# Substitutions in a nanobody against a ribbon-helix-helix protein

The target was a ribbon-helix-helix domain-containing protein from Pseudomonadota.

Target sequence: MNSKKTTGDLNQINNRKRSVVISGHRTSVSLEQVFWDQLIVLAKEKDLSINQLITKIDKNRVGGLSSAIRVFIVLELLKEK

Starting nanobody, numbered sequentially along the chain: EVQLVESGGGLVQPGGSLRLSCAASGFTGDPYHSSWVRQAPGKGLEWVATILSKSGYIDYVDSVKGRFTISRDNAKKSLYLQMNSLRAEDTAVYYCAKLSESKGGVPRFYRGQGTLVTVSS

This is the structural model for those sequences.
Amino acid sequence: MNSKKTTGDLNQINNRKRSVVISGHRTSVSLEQVFWDQLIVLAKEKDLSINQLITKIDKNRVGGLSSAIRVFIVLELLKEK
Amino acid sequence: EVQLVESGGGLVQPGGSLRLSCAASGFTGDPYHSSWVRQAPGKGLEWVATILSKSGYIDYVDSVKGRFTISRDNAKKSLYLQMNSLRAEDTAVYYCAKLSESKGGVPRFYRGQGTLVTVSS
């Protein structure tokens, strides 16, 4: 029995660093779990790996990679009907 | 029921200023992420500015840096965009958007209906 919210709820708002591979280079991405979960869903919908999707986002980014990923997610979700 | 209502748009001359507001209601907590996005006539959506709730991190698209300021008032559940030195290219419908967790841990994304900003001589 869990008298607290699951770790997943607290994790949704915490910013976490993750290592990803972008065009053959390892780099670090700091994202809240809620954004990471949405990135996974969008990658699956586009039939891409996480690294492939982040690579596409990185090619057109201006600014930091984490920020560019958050912007991408916002714009993709706003396109939905 | 969650609602976002934008206001403060209007017609303004180049070099002028406007302050946009976004009143949020129906949320049970702070959104993870609040943003302004805009859509110019005949164009796609463009992200303008972001504020993250926990860290307070703020970022802007390069074309508005130094001219626009995003802010929030958590007690009033309001998001603001102060727009100075407006240009014709800033003409767009401006939307506020918030990413928030609903009960049960599923992220929900919310957008208002928009407020029109027209910058014209």

All structures and binding effects described here were computed predictions, not measurements.

## Step 1: Aspartate 59 to histidine

The starting nanobody served as the reference. Its Asp59, in CDR2, only grazed target Ser67. At first look, the substitution seemed to hurt predicted binding, and it was not kept. The variant could not be placed confidently on the target, and so faint an original contact did little to explain the loss.

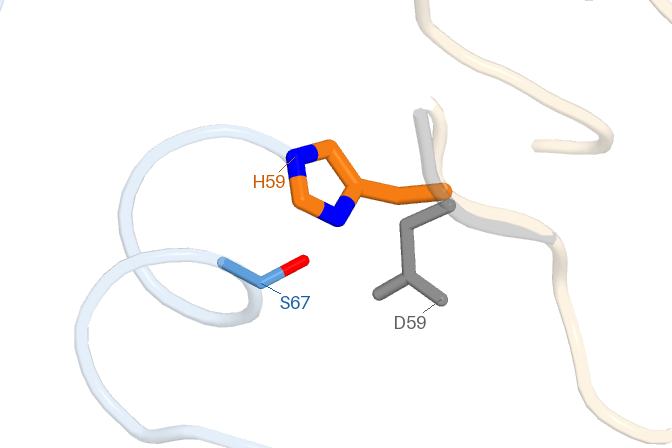
Aspartate 59 to histidine, overlaid on the reference pose near target Ser67, with the old side chain gray, the new one orange and target residues blue. The close-ups each come from a single predicted structure, whose polar contacts are dashed; the text counts only contacts that most of the models share.

## Step 2: Tyrosine 32 to phenylalanine and proline 107 to arginine

In the binder, Tyr32 of CDR1 lay against target Ile13 and Val34, and Pro107 of CDR3 met the same valine. The variant was predicted to bind less avidly than the reference and was set aside. No reliable pose emerged. A long, charged arginine may have suited the nonpolar valine poorly, but its effect could not be separated from the loss of the tyrosine hydroxyl.

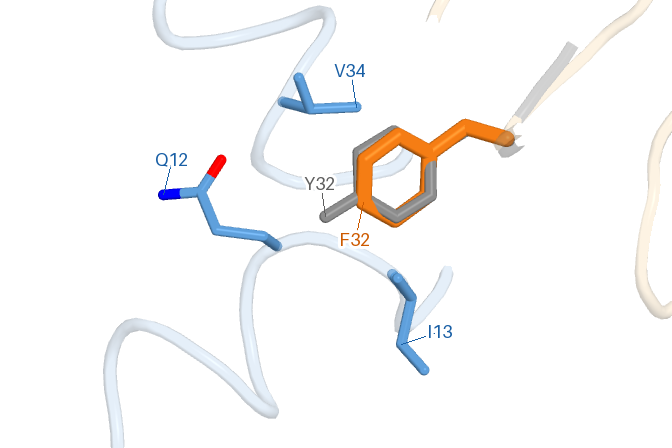
Tyrosine 32 to phenylalanine, overlaid on the reference pose, with target Gln12, Ile13 and Val34.

## Step 3: Histidine 33 to tyrosine and proline 107 to alanine

Binder His33, in CDR1, rested on target Phe35 and Val74, and binder Pro107 on target Val34. The computed change in binding was an increase, and this variant became the reference.

Tyr33 kept both of the histidine's partners and also reached target Arg70, while the backbone of Ala107 formed a hydrogen bond with target Gln38. The larger ring may have covered the surface more fully, and removing proline may have let the loop adjust. Either could have supplied the gain.

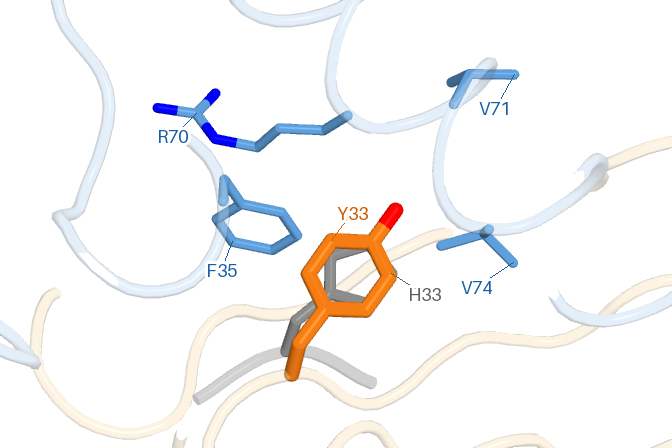
Histidine 33 to tyrosine, with target Phe35, Arg70, Val71 and Val74.

## Step 4: Tyrosines 32 and 33 to asparagine

In the new reference, binder Tyr32 touched target Ile13, Glu32, Val34 and Phe35, and binder Tyr33 touched target Phe35, Arg70 and Val74. By prediction, the variant probably bound far worse, so both tyrosines stayed. Its placement was uncertain, but two short, polar amides were unlikely to replace the broad packing surface of two rings.

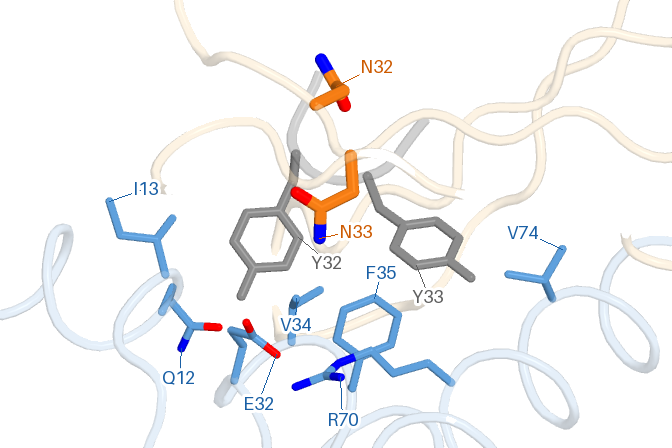
Tyrosines 32 and 33 to asparagine, overlaid on the reference pose, with target Gln12, Ile13, Glu32, Val34, Phe35, Arg70 and Val74.

## Step 5: Aspartate 59 to leucine

Binder Asp59, still brushing target Ser67, was exchanged for a nonpolar residue of similar shape. This amounted to a large downgrade in predicted binding and was rejected. No dependable pose was found. Together with the histidine result, the loss suggested that the site preferred a small side chain able to accept a hydrogen bond from the serine.

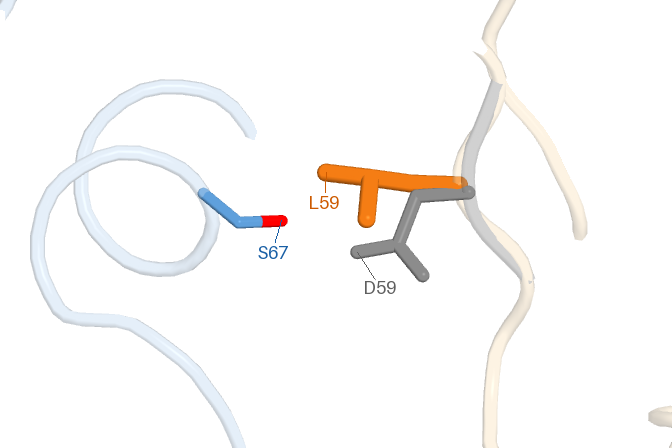
Aspartate 59 to leucine, overlaid on the reference pose, with target Ser67.

## Step 6: Tyrosine 32 to histidine and leucine 99 to asparagine

Binder Tyr32 covered target Ile13, Glu32, Val34 and Phe35, and Leu99 in CDR3 shared that phenylalanine. Following these substitutions, the nanobody was expected to bind much more weakly, and the reference stood. The modelled arrangement was unreliable. Both replacements were more polar, which may have deprived target Phe35 of hydrophobic neighbors.

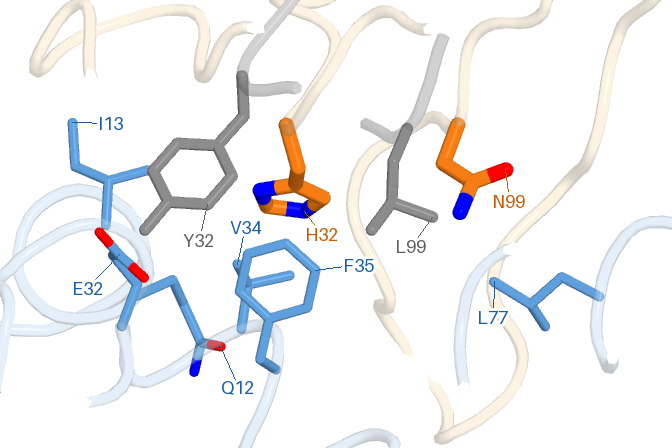
Tyrosine 32 to histidine and leucine 99 to asparagine, with target Gln12, Ile13, Glu32, Val34, Phe35 and Leu77.

## Step 7: Serine 102 to aspartate and alanine 107 to leucine

In CDR3, Ser102 sat against target Val34, and the binder's Ala107 backbone bonded to target Gln38. On a quick assessment, the pair seemed to impair predicted binding, and neither was retained. The new contacts could not be established. A charge beside the valine or extra bulk in the loop could have been responsible.

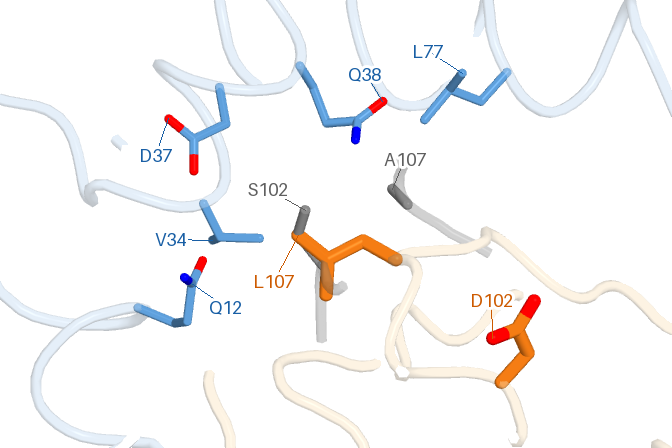
Serine 102 to aspartate and alanine 107 to leucine, with target Gln12, Val34, Asp37, Gln38 and Leu77.

## Step 8: Lysine 54 to valine

Lys54, in CDR2, leaned on target Ile13. The variant was predicted to bind about as well as the reference, which remained in place. Val54 made no consistent contact with the target, suggesting that the lysine's packing had contributed little in this design.

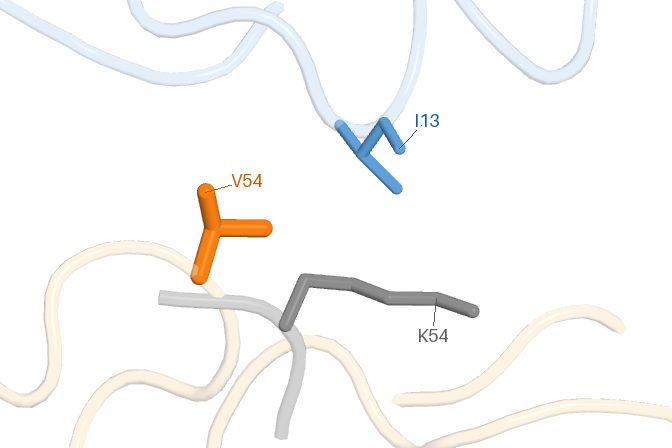
Lysine 54 to valine, with target Ile13.

## Step 9: Tyrosine 32 to lysine and tyrosine 33 to tryptophan

The two binder tyrosines shared target Phe35 and together spanned the target surface from Ile13 to Val74. The computed change in binding was a steep decrease, and the variant was discarded. It had no trustworthy pose. Lysine may have put a charge on a largely hydrophobic patch, and tryptophan may have been too large for its site.

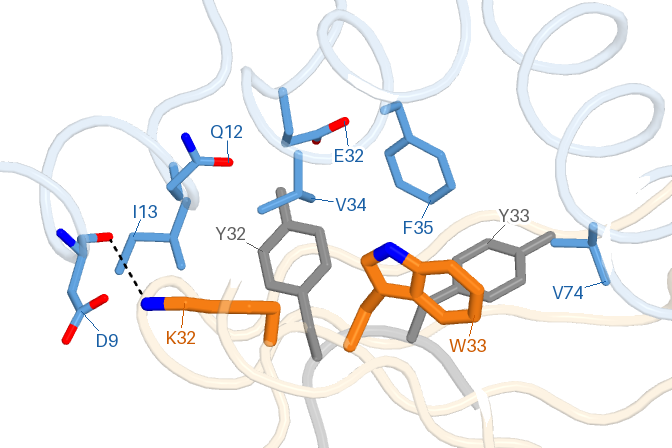
Tyrosine 32 to lysine and tyrosine 33 to tryptophan, with target Asp9, Gln12, Ile13, Glu32, Val34, Phe35 and Val74.

## Step 10: Phenylalanine 109 to valine

Phe109, in CDR3, lay along a target helix at Val74, Leu77 and Leu78. As modelled, the variant probably bound far better, and it became the reference.

Val109 kept both leucines but no longer reached target Val74, and framework Trp47 lost its contact with target Leu75. These losses did not explain the gain. One possibility was that the ring had crowded the helix, whereas the compact valine let the surfaces settle together.

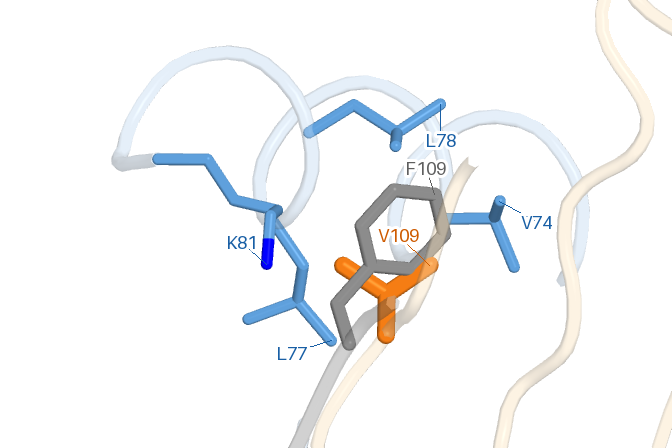
Phenylalanine 109 to valine, with target Val74, Leu77, Leu78 and Lys81.

## Step 11: Tyrosine 32 to tryptophan and glycine 105 to asparagine

Binder Tyr32 now touched target Gln12, Ile13 and Val34, while Gly105 in CDR3 had no stable partner. The pair represented a downgrade in predicted binding and was dropped.

Trp32 met target Ile13, Glu32, Val34 and Phe35. Binder Asn105 contacted target Gln12 and Asp37, forming a hydrogen bond with the former. However, binder Leu52 and Ala97 lost target Arg70 and Leu78, respectively, so the local gains may have disturbed the fit along that helix.

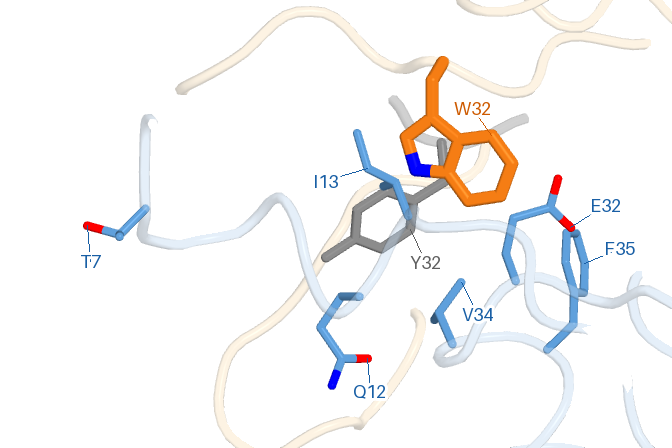
Tyrosine 32 to tryptophan, with target Thr7, Gln12, Ile13, Glu32, Val34 and Phe35.

## Step 12: Tyrosine 33 to isoleucine and valine 109 to tryptophan

Binder Tyr33 bridged target Phe35, Arg70 and Val74, and binder Val109 adjoined target Leu77 and Leu78. After these substitutions, the nanobody was predicted to bind far more weakly, leaving the reference unchanged. No convincing complex was obtained. Renewed crowding at position 109 would agree with step 10, although removal of the ring at 33 could also have caused the loss.

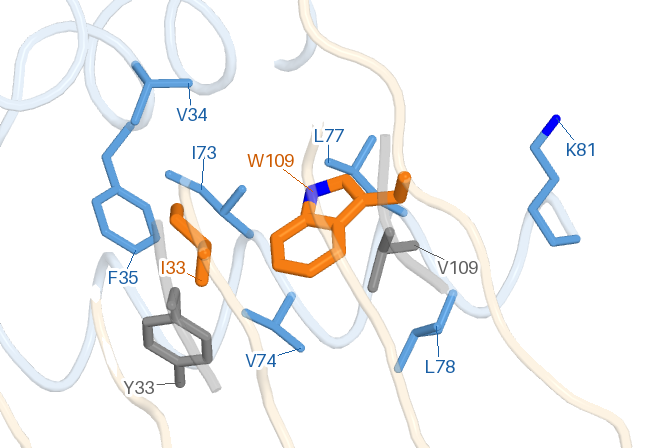
Tyrosine 33 to isoleucine and valine 109 to tryptophan, with target Val34, Phe35, Ile73, Val74, Leu77, Leu78 and Lys81.

## Step 13: Tyrosine 32 to leucine and glutamate 101 to valine

Binder Tyr32 rested on target Gln12, Ile13 and Val34, while Glu101 in CDR3 just reached target Asp9. On first inspection, the pair seemed to help predicted binding, and both substitutions entered the reference.

Leu32 settled against target Glu32 and Phe35, and binder Val101 against target Val34. Elsewhere in the binder, Leu99 gained target Val74 and the Gly104 backbone formed a hydrogen bond with target Asp9, although Ala97 lost target Leu78. Removing a negative charge near the aspartate may have let CDR3 approach, but neither substitution was tested alone.

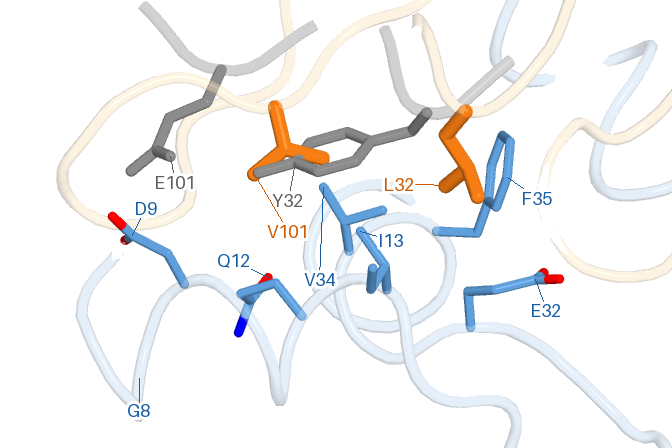
Tyrosine 32 to leucine and glutamate 101 to valine, with target Gly8, Asp9, Gln12, Ile13, Glu32, Val34 and Phe35.

## Step 14: Leucine 52 and lysine 103 to serine

Leu52 in CDR2 lay against target Arg70, and Lys103 in CDR3 skimmed target Asp9. The variant was expected to bind much less avidly than the reference and was not adopted.

Neither serine held a steady contact. Binder Leu32 lost target Phe35, and binder Lys54 lost a hydrogen bond to target Asn14. Binder Tyr33 traded target Val74 for packing and a hydrogen bond with target Glu32, while framework Val37 gained target Leu78. The interface apparently shifted, perhaps for want of the leucine's support or the lysine's attraction to the aspartate.

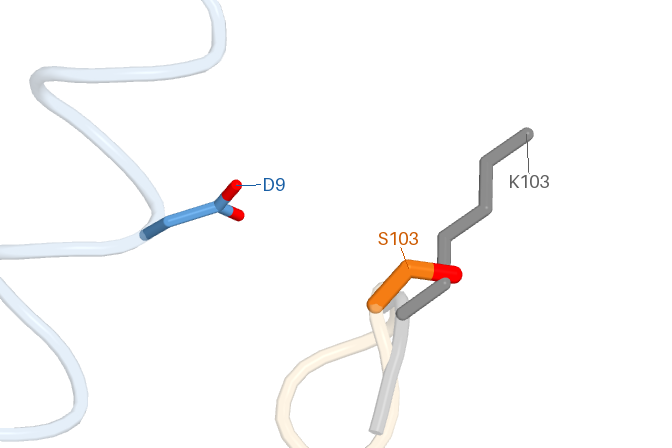
Lysine 103 to serine, with target Asp9.

## Step 15: Aspartate 59 to asparagine and alanine 107 to leucine

Binder Asp59 by now formed a hydrogen bond with target Ser67, and binder Ala107 abutted target Gln38. The predicted change in binding was a decrease, so the reference was kept.

Asn59 made only glancing contact with the serine. Leu107 spread across target Val34, Phe35, Gln38 and Leu77, and framework Val37 gained target Leu78. However, binder Leu32 lost target Glu32, and binder Gly104 lost its bond to target Asp9. The added packing apparently did not make up for the lost interactions.

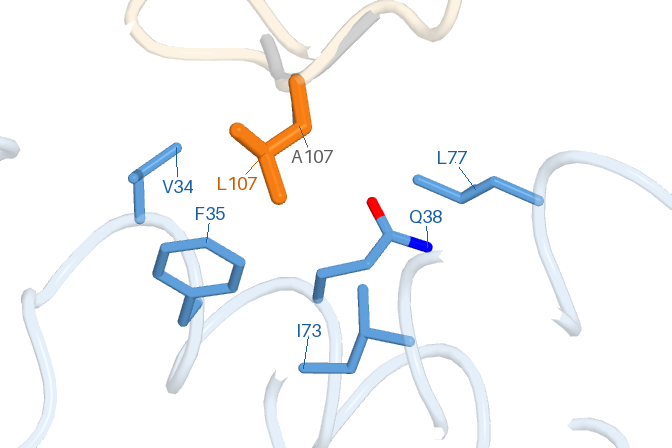
Alanine 107 to leucine, with target Val34, Phe35, Gln38, Ile73 and Leu77.

## Step 16: Leucine 32 to glutamine

Binder Leu32 contacted target Glu32 and Phe35. According to the prediction, the variant probably bound far worse, and leucine stayed.

Gln32 found no lasting partner. Binder Leu99 lost target Val74 and binder Gly104 lost its bond to target Asp9, although binder Lys54 gained target Ile13. As a single substitution, this gave the clearest evidence that position 32 favored a hydrophobic side chain, presumably because burying an unpaired amide is costly.

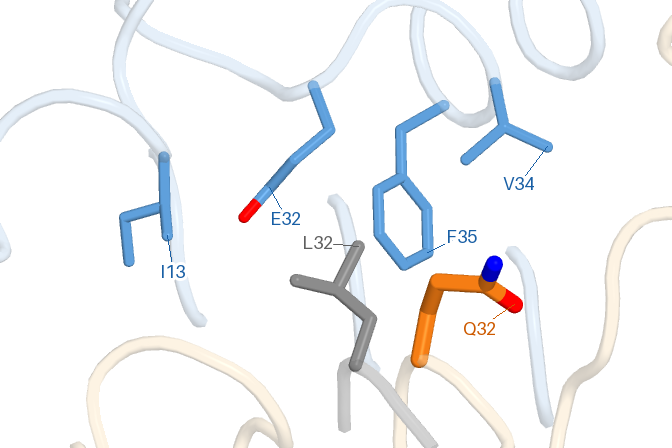
Leucine 32 to glutamine, with target Ile13, Glu32, Val34 and Phe35.

## Step 17: Valine 101 to serine and serine 102 to histidine

Binder Val101 touched target Val34, and binder Ser102 lightly brushed target Asp9. The pair was roughly neutral for predicted binding and was not carried forward.

Ser101 still met target Val34, which binder Leu32 now also reached. His102 had no regular contact, and binder Gly104 lost its bond to target Asp9. Tolerance of serine suggested that avoiding negative charge at position 101 mattered more than adding hydrophobicity.

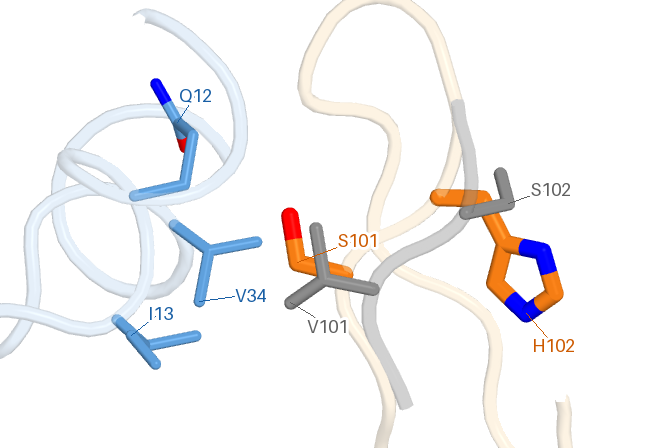
Valine 101 to serine and serine 102 to histidine, with target Gln12, Ile13 and Val34.

## The final design

The best design was the reference established in step 13: EVQLVESGGGLVQPGGSLRLSCAASGFTGDPLYSSWVRQAPGKGLEWVATILSKSGYIDYVDSVKGRFTISRDNAKKSLYLQMNSLRAEDTAVYYCAKLSVSKGGVARVYRGQGTLVTVSS

It carried tyrosine 32 to leucine, histidine 33 to tyrosine, glutamate 101 to valine, proline 107 to alanine and phenylalanine 109 to valine. Its interface was modelled confidently, and it was predicted to bind far better than the starting nanobody.

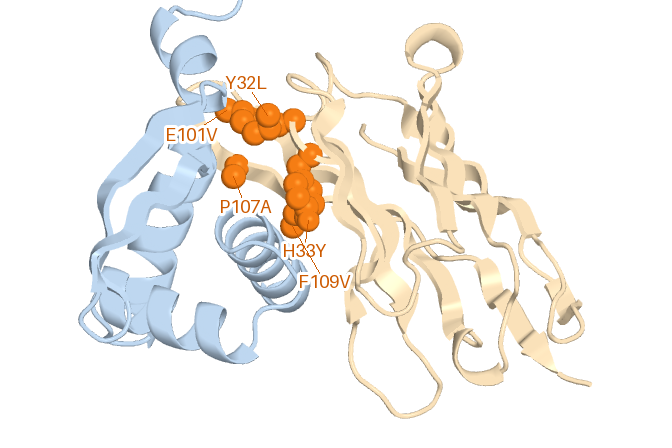
The final complex, with the target pale blue, the binder pale orange and side chains that differ from the start as orange spheres.

## What this target wants from a binder

The predictions favored hydrophobic coverage of target Val34 and Phe35 and of the target helix from Arg70 to Leu78. Binder Leu32 served the first patch, while Tyr33 and Leu99 bridged the two. Binder Leu52 and Val109 lined the helix with framework Leu45, Trp47 and Arg111. Among polar contacts, binder Asp59 with target Ser67 had the best support, since every variant replacing the aspartate fared worse.

Fit appeared to matter more than bulk. The predictions favored a compact valine over phenylalanine at binder position 109, and leucine over polar glutamine at 32. Less certainly, because the evidence came from paired substitutions, they favored tyrosine at 33, a small residue at 107 and an uncharged one at 101. On the same evidence, they argued against polar replacements for the leucines at 52 and 99, and against tryptophan at 32, 33 or 109.